Engineer: The binder covers a strand edge and a neighbouring, largely hydrophobic patch on a diguanylate cyclase from an unclassified Gemmatimonadota bacterium.

Target: MTRSRCIYLDIDHFKQYNDKNGHAEGDAVLVKMARFLMRHVRAEEAVVRVGDDEFLVVLCNSDEDQTEHVVARLSAAAPTSAPVPFSMGWAARRNGETFENTVVRADHQLLAVRVDERRDLQKRRKKARPR

Starting binder, 90 residues: MLIFKFKNLDGYVLEIFMDENGKLEEPKGADSKLKDDYLEVGEKIIKAGEEIYKKAYSSKDSKEKKRDEIFKELIKAFFEILDEIFGDDQ

Computed backbone of the complex, before any changes:
Amino acid sequence: MTRSRCIYLDIDHFKQYNDKNGHAEGDAVLVKMARFLMRHVRAEEAVVRVGDDEFLVVLCNSDEDQTEHVVARLSAAAPTSAPVPFSMGWAARRNGETFENTVVRADHQLLAVRVDERRDLQKRRKKARPR
Amino acid sequence: MLIFKFKNLDGYVLEIFMDENGKLEEPKGADSKLKDDYLEVGEKIIKAGEEIYKKAYSSKDSKEKKRDEIFKELIKAFFEILDEIFGDDQ
Repeated sequence: MTRSRCIYLDIDHFKQYNDKNGHAEGDAVLVKMARFLMRHVRAEEAVVRVGDDEFLVVLCNSDEDQTEHVVARLSAAAPTSAPVPFSMGWAARRNGETFENTVVRADHQLLAVRVDERRDLQKRRKKARPR
Repeated sequence: MLIFKFKNLDGYVLEIFMDENGKLEEPKGADSKLKDDYLEVGEKIIKAGEEIYKKAYSSKDSKEKKRDEIFKELIKAFFEILDEIFGDDQ
């Protein structure tokens, strides 16, 4: 079944990154993140920044297999090519649902995406910490 | 600072940027190869941005507050435009 779908992405710990490195470096990361996404999505897939550290990939008239291919492509590229750790989730637009509400549902589905250790050291330590 | 990017069949994008003053820049990379629906989104968001910018420019708010309001209103307009153009399931 074809439906419009949204992939929602959120940069992990972006506030901490800005606090440590300054807003100029944060802005550069946002540009690099947008370029990473643009390199790995197709022409019919729009990339939009929708918040301070939040991105959206819009897939209009897609099916679940097409969406899974985009997610797989981003996940496969992220370890070597993503500028920073990020999480992503996705949802299919429901009949009569607004895109904004579809994004809210995608946000509830966020899963961390693996990035090379040189870019993901803080995140791996937090996942391994004891109670 | 990047707000919107659309990728055409040849890998080109319609890029819509907001500058450091919160003004929406004209699109770059717009060409006839961009899918018509995304061209329509781009045209509509630029028209909406012109009105949003004019309203914010006449305000006496700080630069940071103006930027935040412009960004919030652009994103709201973007979702409304998406709902208009891509919103039906038939």

How do they fit together?

Analyst: The binder's first strand pairs with target Val47 and Arg49, while its second helix lies across target Val50, Leu56, Val58 and Phe99. Every structure and binding effect here is computed, not measured. Each candidate mutates the incumbent, the best binder so far, and is compared with it.

Engineer: Is L82F+F86M likely to harm binding?

Analyst: Yes, likely harmful. On the second helix, Phe82 adds target Cys60 to its contacts, but Met86 only grazes Cys60 and leaves Phe99. Moving the ring along the helix apparently fails to replace the original packing.

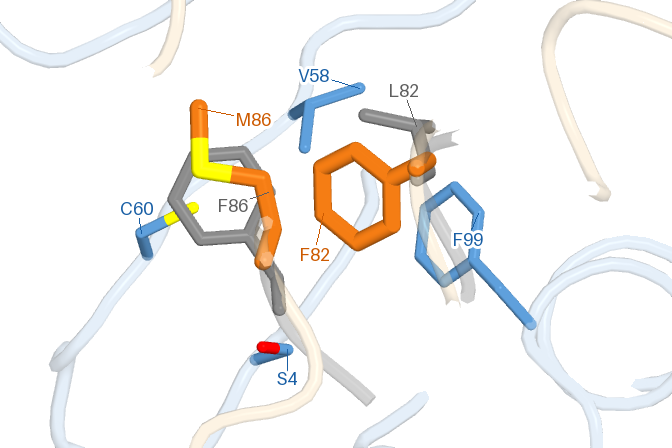
L82F+F86M near target Val58, Cys60 and Phe99, with old side chains gray, new ones orange and target residues blue. These views use one predicted model apiece and draw its polar contacts as dashes; the text follows the consensus of the predictions, so the two can differ.

Engineer: Does F6I+F79I+G87L+D89R strengthen binding?

Analyst: No, predicted binding gets far weaker, with no reliable placement. Phe6 had covered target Ala46, and Phe79 the patch around target Leu56 and Val103. Losing those rings may matter, as may replacing flexible Gly87, whose backbone bonded to target Arg93.

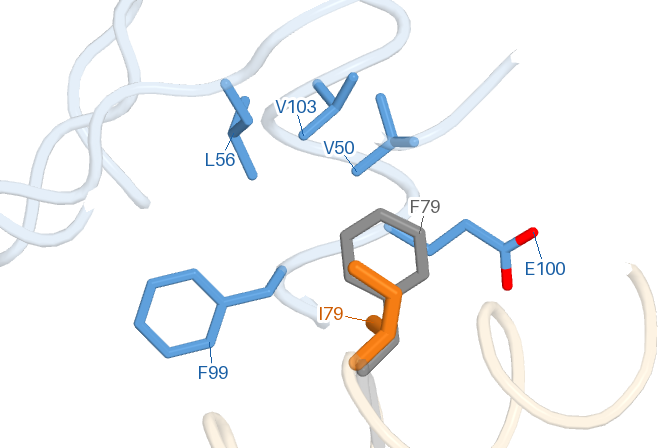
F79I laid onto the incumbent's pose, near target Leu56, Phe99 and Val103.

Engineer: Pick the word for K5Y+Y38M+I75Q+F79W: stronger or weaker?

Analyst: Weaker, as modelled. Tyr5 preserves the strand contacts, but Met38 on the binder's first helix loses tyrosine's hydrogen bonds to the target backbone. Trp79 trades target Phe99 for Val50, and polar Gln75 faces that same nonpolar valine, plausibly a poor match.

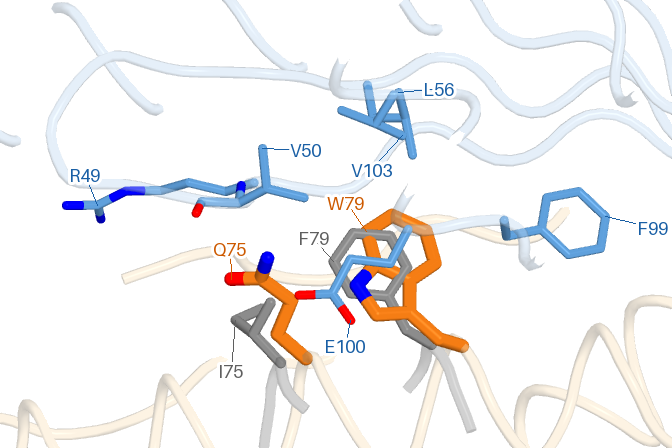
F79W and I75Q near target Val50, Leu56 and Phe99.

Engineer: Is K7E+I75M likely to be harmful?

Analyst: Yes, predicted binding falls and the pose becomes uncertain. Lys7 had hydrogen-bonded to the backbone of target Met38 and Val41; glutamate cannot donate such bonds. Ile75's fit against target Val50 may also be missed.

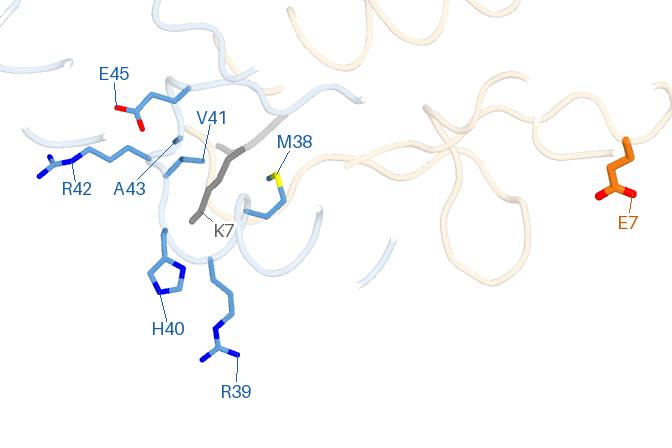
K7E laid onto the incumbent's pose, near target Met38, Val41 and Arg42.

Engineer: Does K5H+L9K+Y38N+D88P strengthen binding?

Analyst: Yes, in the prediction, and it becomes the incumbent. Lys9, in a loop, moves from target Ala43 to Glu44, a suitable partner for a positive charge. Asn38 retains a bond to that glutamate's backbone, His5 stays paired with target Val47, and Pro88 meets target Gly96. Binder Lys7 also pairs with target Glu45, and binder Asp83 forms a salt bridge with Arg93. The credit cannot be divided.

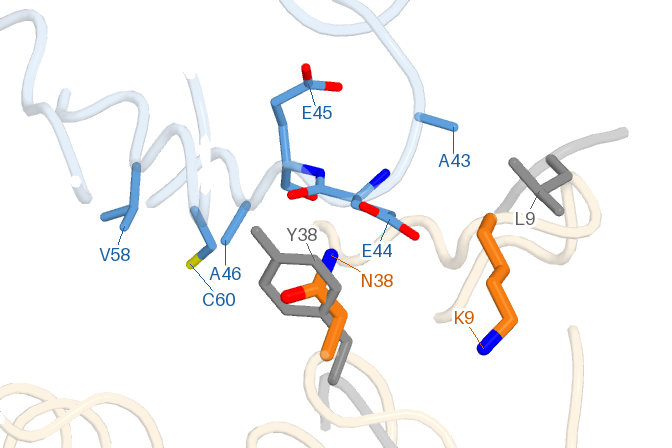
Y38N and L9K near target Ala43, Glu44 and Ala46.

Engineer: Stronger or weaker for K7A+K9M+F79H+D83N?

Analyst: Far weaker by prediction, without a trustworthy pose. The mutations remove both lysines near target Glu44, the charge facing target Arg93 and a hydrophobic ring on target Phe99. Any of these could contribute.

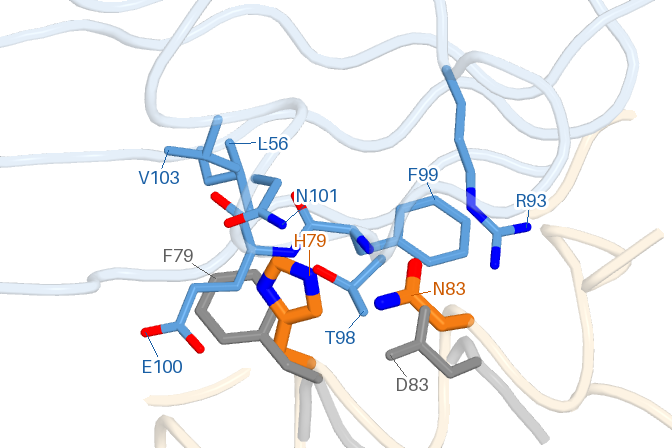
F79H and D83N laid onto the incumbent's pose, near target Arg93, Phe99 and Val103.

Engineer: Is F4W+D83S likely to hurt?

Analyst: Yes, likely harmful. Trp4 rests on target Val48 as phenylalanine did. Short, neutral Ser83 loses the salt bridge to target Arg93 and the bond to Phe99's backbone, making it the more visible suspect.

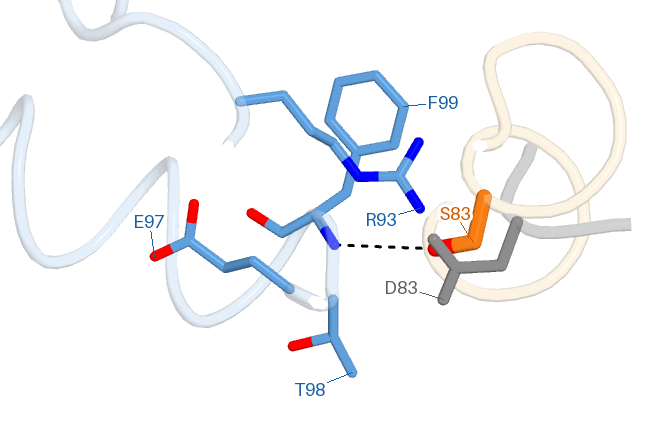
D83S near target Arg93, Thr98 and Phe99.

Engineer: Does L2P+K7Q+F79V+D83Y strengthen binding?

Analyst: No, predicted binding stays about the same, so the incumbent remains. Val79 retains only target Phe99, and Tyr83 swaps polar bonds for packing on target Ser4 and Arg93. Gln7 stays paired with target Glu44, while Pro2 reaches target Met38. The pose shifts, and the new contacts may offset the losses.

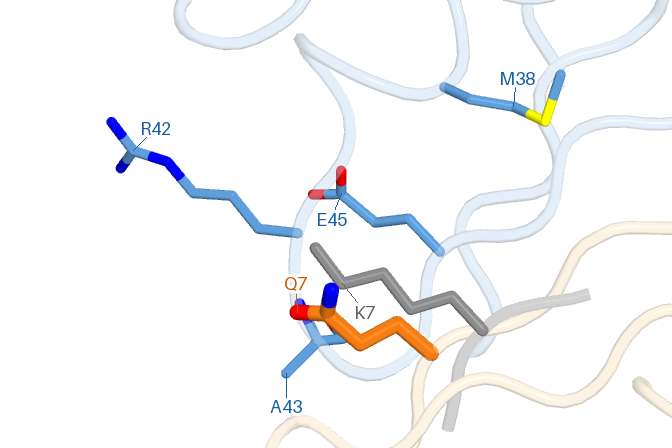
K7Q near target Met38, Arg42 and Glu45.

Engineer: Stronger or weaker with I3L+L82M?

Analyst: Stronger, as computed, and both are kept. Leu3 preserves the backbone bond to target Arg49. Met82 exchanges target Val58 for Cys60 while staying on Phe99, which binder Phe78 now also touches. Flexible methionine may let the helix settle better, though its effect is not isolated.

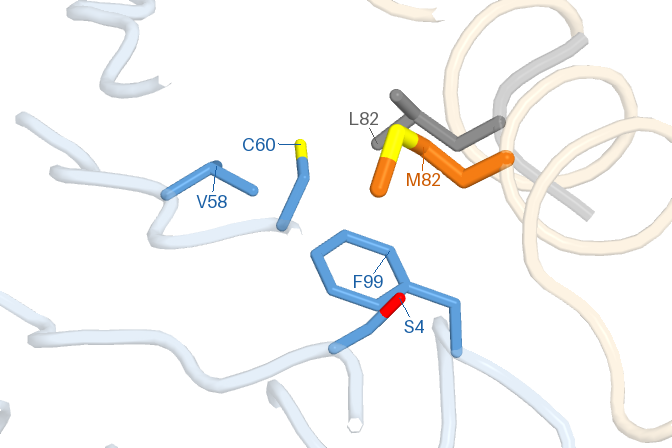
L82M near target Val58, Cys60 and Phe99.

Engineer: Is F71H+F79Y likely to be harmful?

Analyst: No, likely beneficial, and this becomes the incumbent. His71, on the second helix, gives up target Val50 but hydrogen-bonds to Arg49's backbone, which a phenyl ring cannot do. Tyr79 keeps the packing on target Phe99, Glu100 and Val103. The new bond is a plausible explanation.

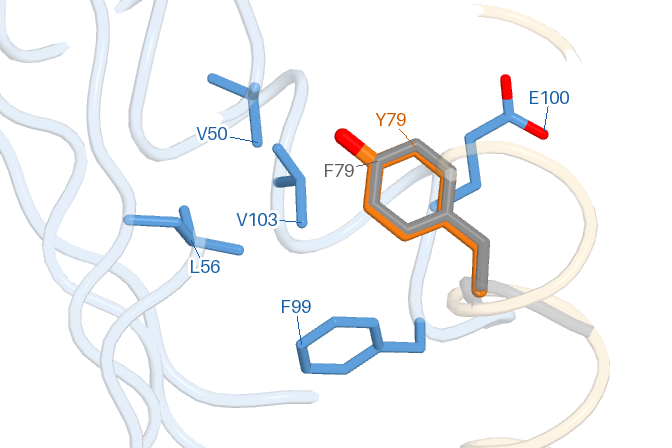
F79Y near target Phe99, Glu100 and Val103.

Engineer: Does H5F+F6L+E15K+F86L strengthen binding?

Analyst: No, modelled binding gets weaker. Phe5 adds packing on target Val47, but Leu6 hardly reaches Ala46, and Leu86 leaves Cys60 for Phe99. Lys15, on the second strand, has no lasting contact. Binder Lys7 also loses its pairing with target Glu44, suggesting a looser strand.

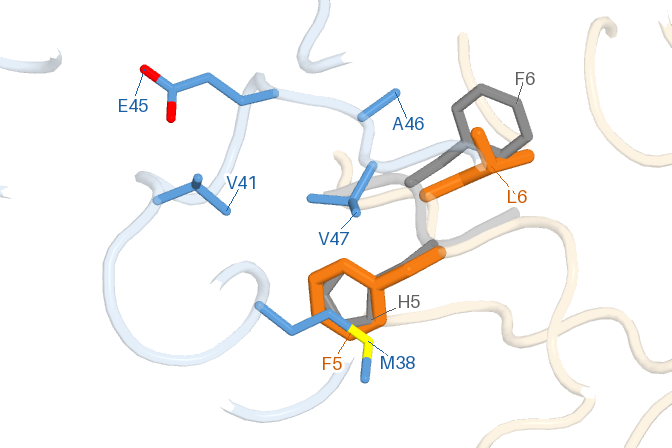
H5F and F6L near target Met38, Ala46 and Val47.

Engineer: Stronger or weaker for L3D+H71D?

Analyst: Far weaker in the prediction. Asp3 gains a salt bridge with target Arg49, but Asp71 loses histidine's hydrogen bond and packing there. Charge pairing apparently cannot compensate, and aspartate is also a poor strand former.

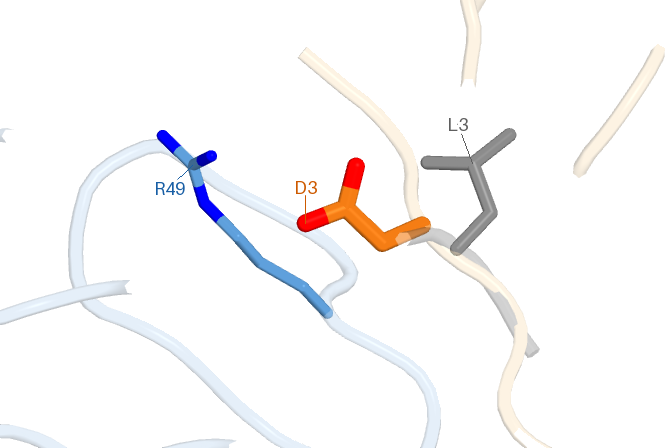
L3D beside target Arg49.

Engineer: Is L2P+D36K likely to harm binding?

Analyst: No, likely neutral, and neither is kept. Pro2 moves from target Met38 to Leu30 and Val31, with a backbone bond to Arg49. Loop position 36 has no stable contact with either charge. The strand's tip seems adaptable.

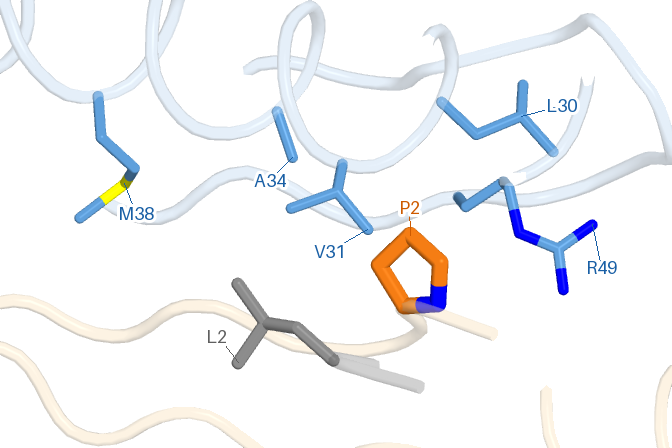
L2P near target Leu30, Val31, Met38 and Arg49.

Engineer: Does K9S+Y79L+M82L+F86L strengthen binding?

Analyst: No, predicted binding gets far weaker. Ser9 only brushes target Glu44. Leu79 keeps tyrosine's partners and Leu82 regains target Val58, but Leu86 again leaves Cys60, and binder Phe78 loses Phe99. Leucines may fill this surface less fully than rings, although the lost lysine could matter too.

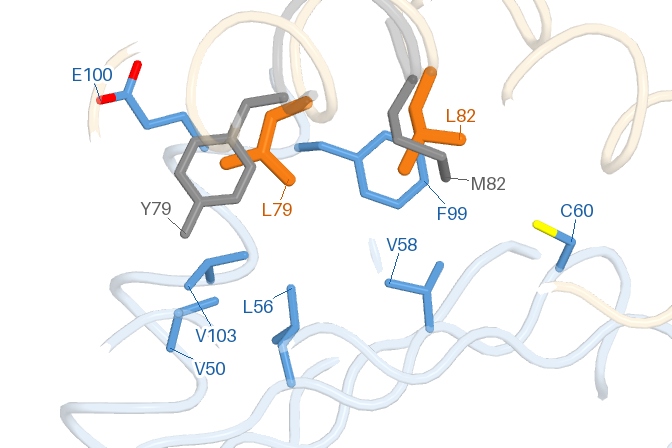
Y79L and M82L near target Val58, Phe99 and Val103.

Engineer: Stronger or weaker with N8M+F17T+F86Y+D89N?

Analyst: Stronger, as predicted, giving a new incumbent. Tyr86 stays on target Cys60 and bonds through its own backbone to Arg93, while Asn89 gives up a salt bridge to that arginine. Position 8 still just skims the target, and position 17 stays clear. These contacts do not clearly explain the gain.

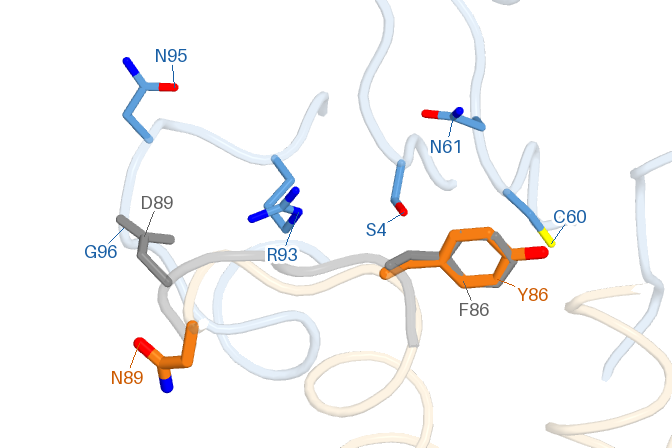
F86Y and D89N near target Cys60, Arg93 and Gly96.

Engineer: Is D10N+V13I likely to be harmful?

Analyst: No, likely neutral, so the incumbent stands. Neither loop position 10 nor strand position 13 holds a steady target contact before or after, consistent with these conservative swaps doing little.

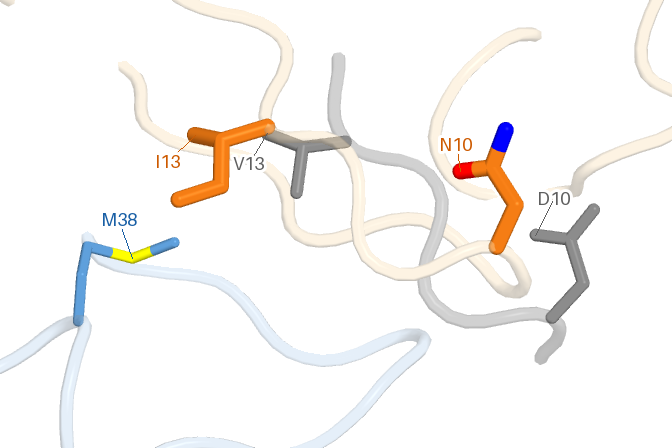
V13I and D10N with target Met38.

Engineer: Which design comes out best?

Analyst: The one carrying I3L+K5H+N8M+L9K+F17T+Y38N+F71H+F79Y+L82M+F86Y+D88P+D89N. Its modelled interface is confident, and its predicted binding is far better than the starting binder's.

Final binder: MLLFHFKMKDGYVLEITMDENGKLEEPKGADSKLKDDNLEVGEKIIKAGEEIYKKAYSSKDSKEKKRDEIHKELIKAFYEIMDEIYGPNQ

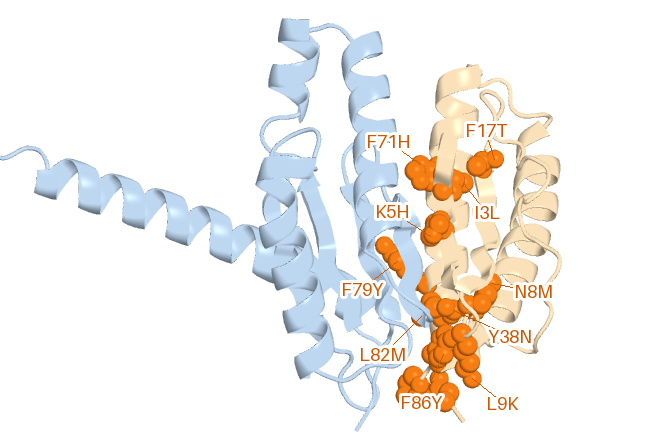
The final complex, with the target pale blue, the binder pale orange and side chains that differ from the start as orange spheres.

Engineer: What does this target want from a binder?

Analyst: The predictions favor a strand whose positions 3, 5 and 7 pair with the target backbone from Arg49 to Glu44. Phe4 and Phe6 cover target Val48 and Ala46, and lysines suit binder positions 7 and 9, near target Glu44.

On the helix, they favor His71 bonding to target Arg49's backbone, nonpolar Ile75 on Val50, and Phe78, Tyr79 and Met82 around Phe99. Asp83 bonds to Phe99's backbone, and an aromatic ring at binder position 86 covers target Cys60.

They argue against aspartates at 3 and 71 together, glutamate at 7, and nonaromatic replacements at 6 or 86. Shrinking 79 or replacing Asp83 is risky, though both were tolerated in a shifted pose. Since every candidate combines mutations, these preferences are inferences about each position.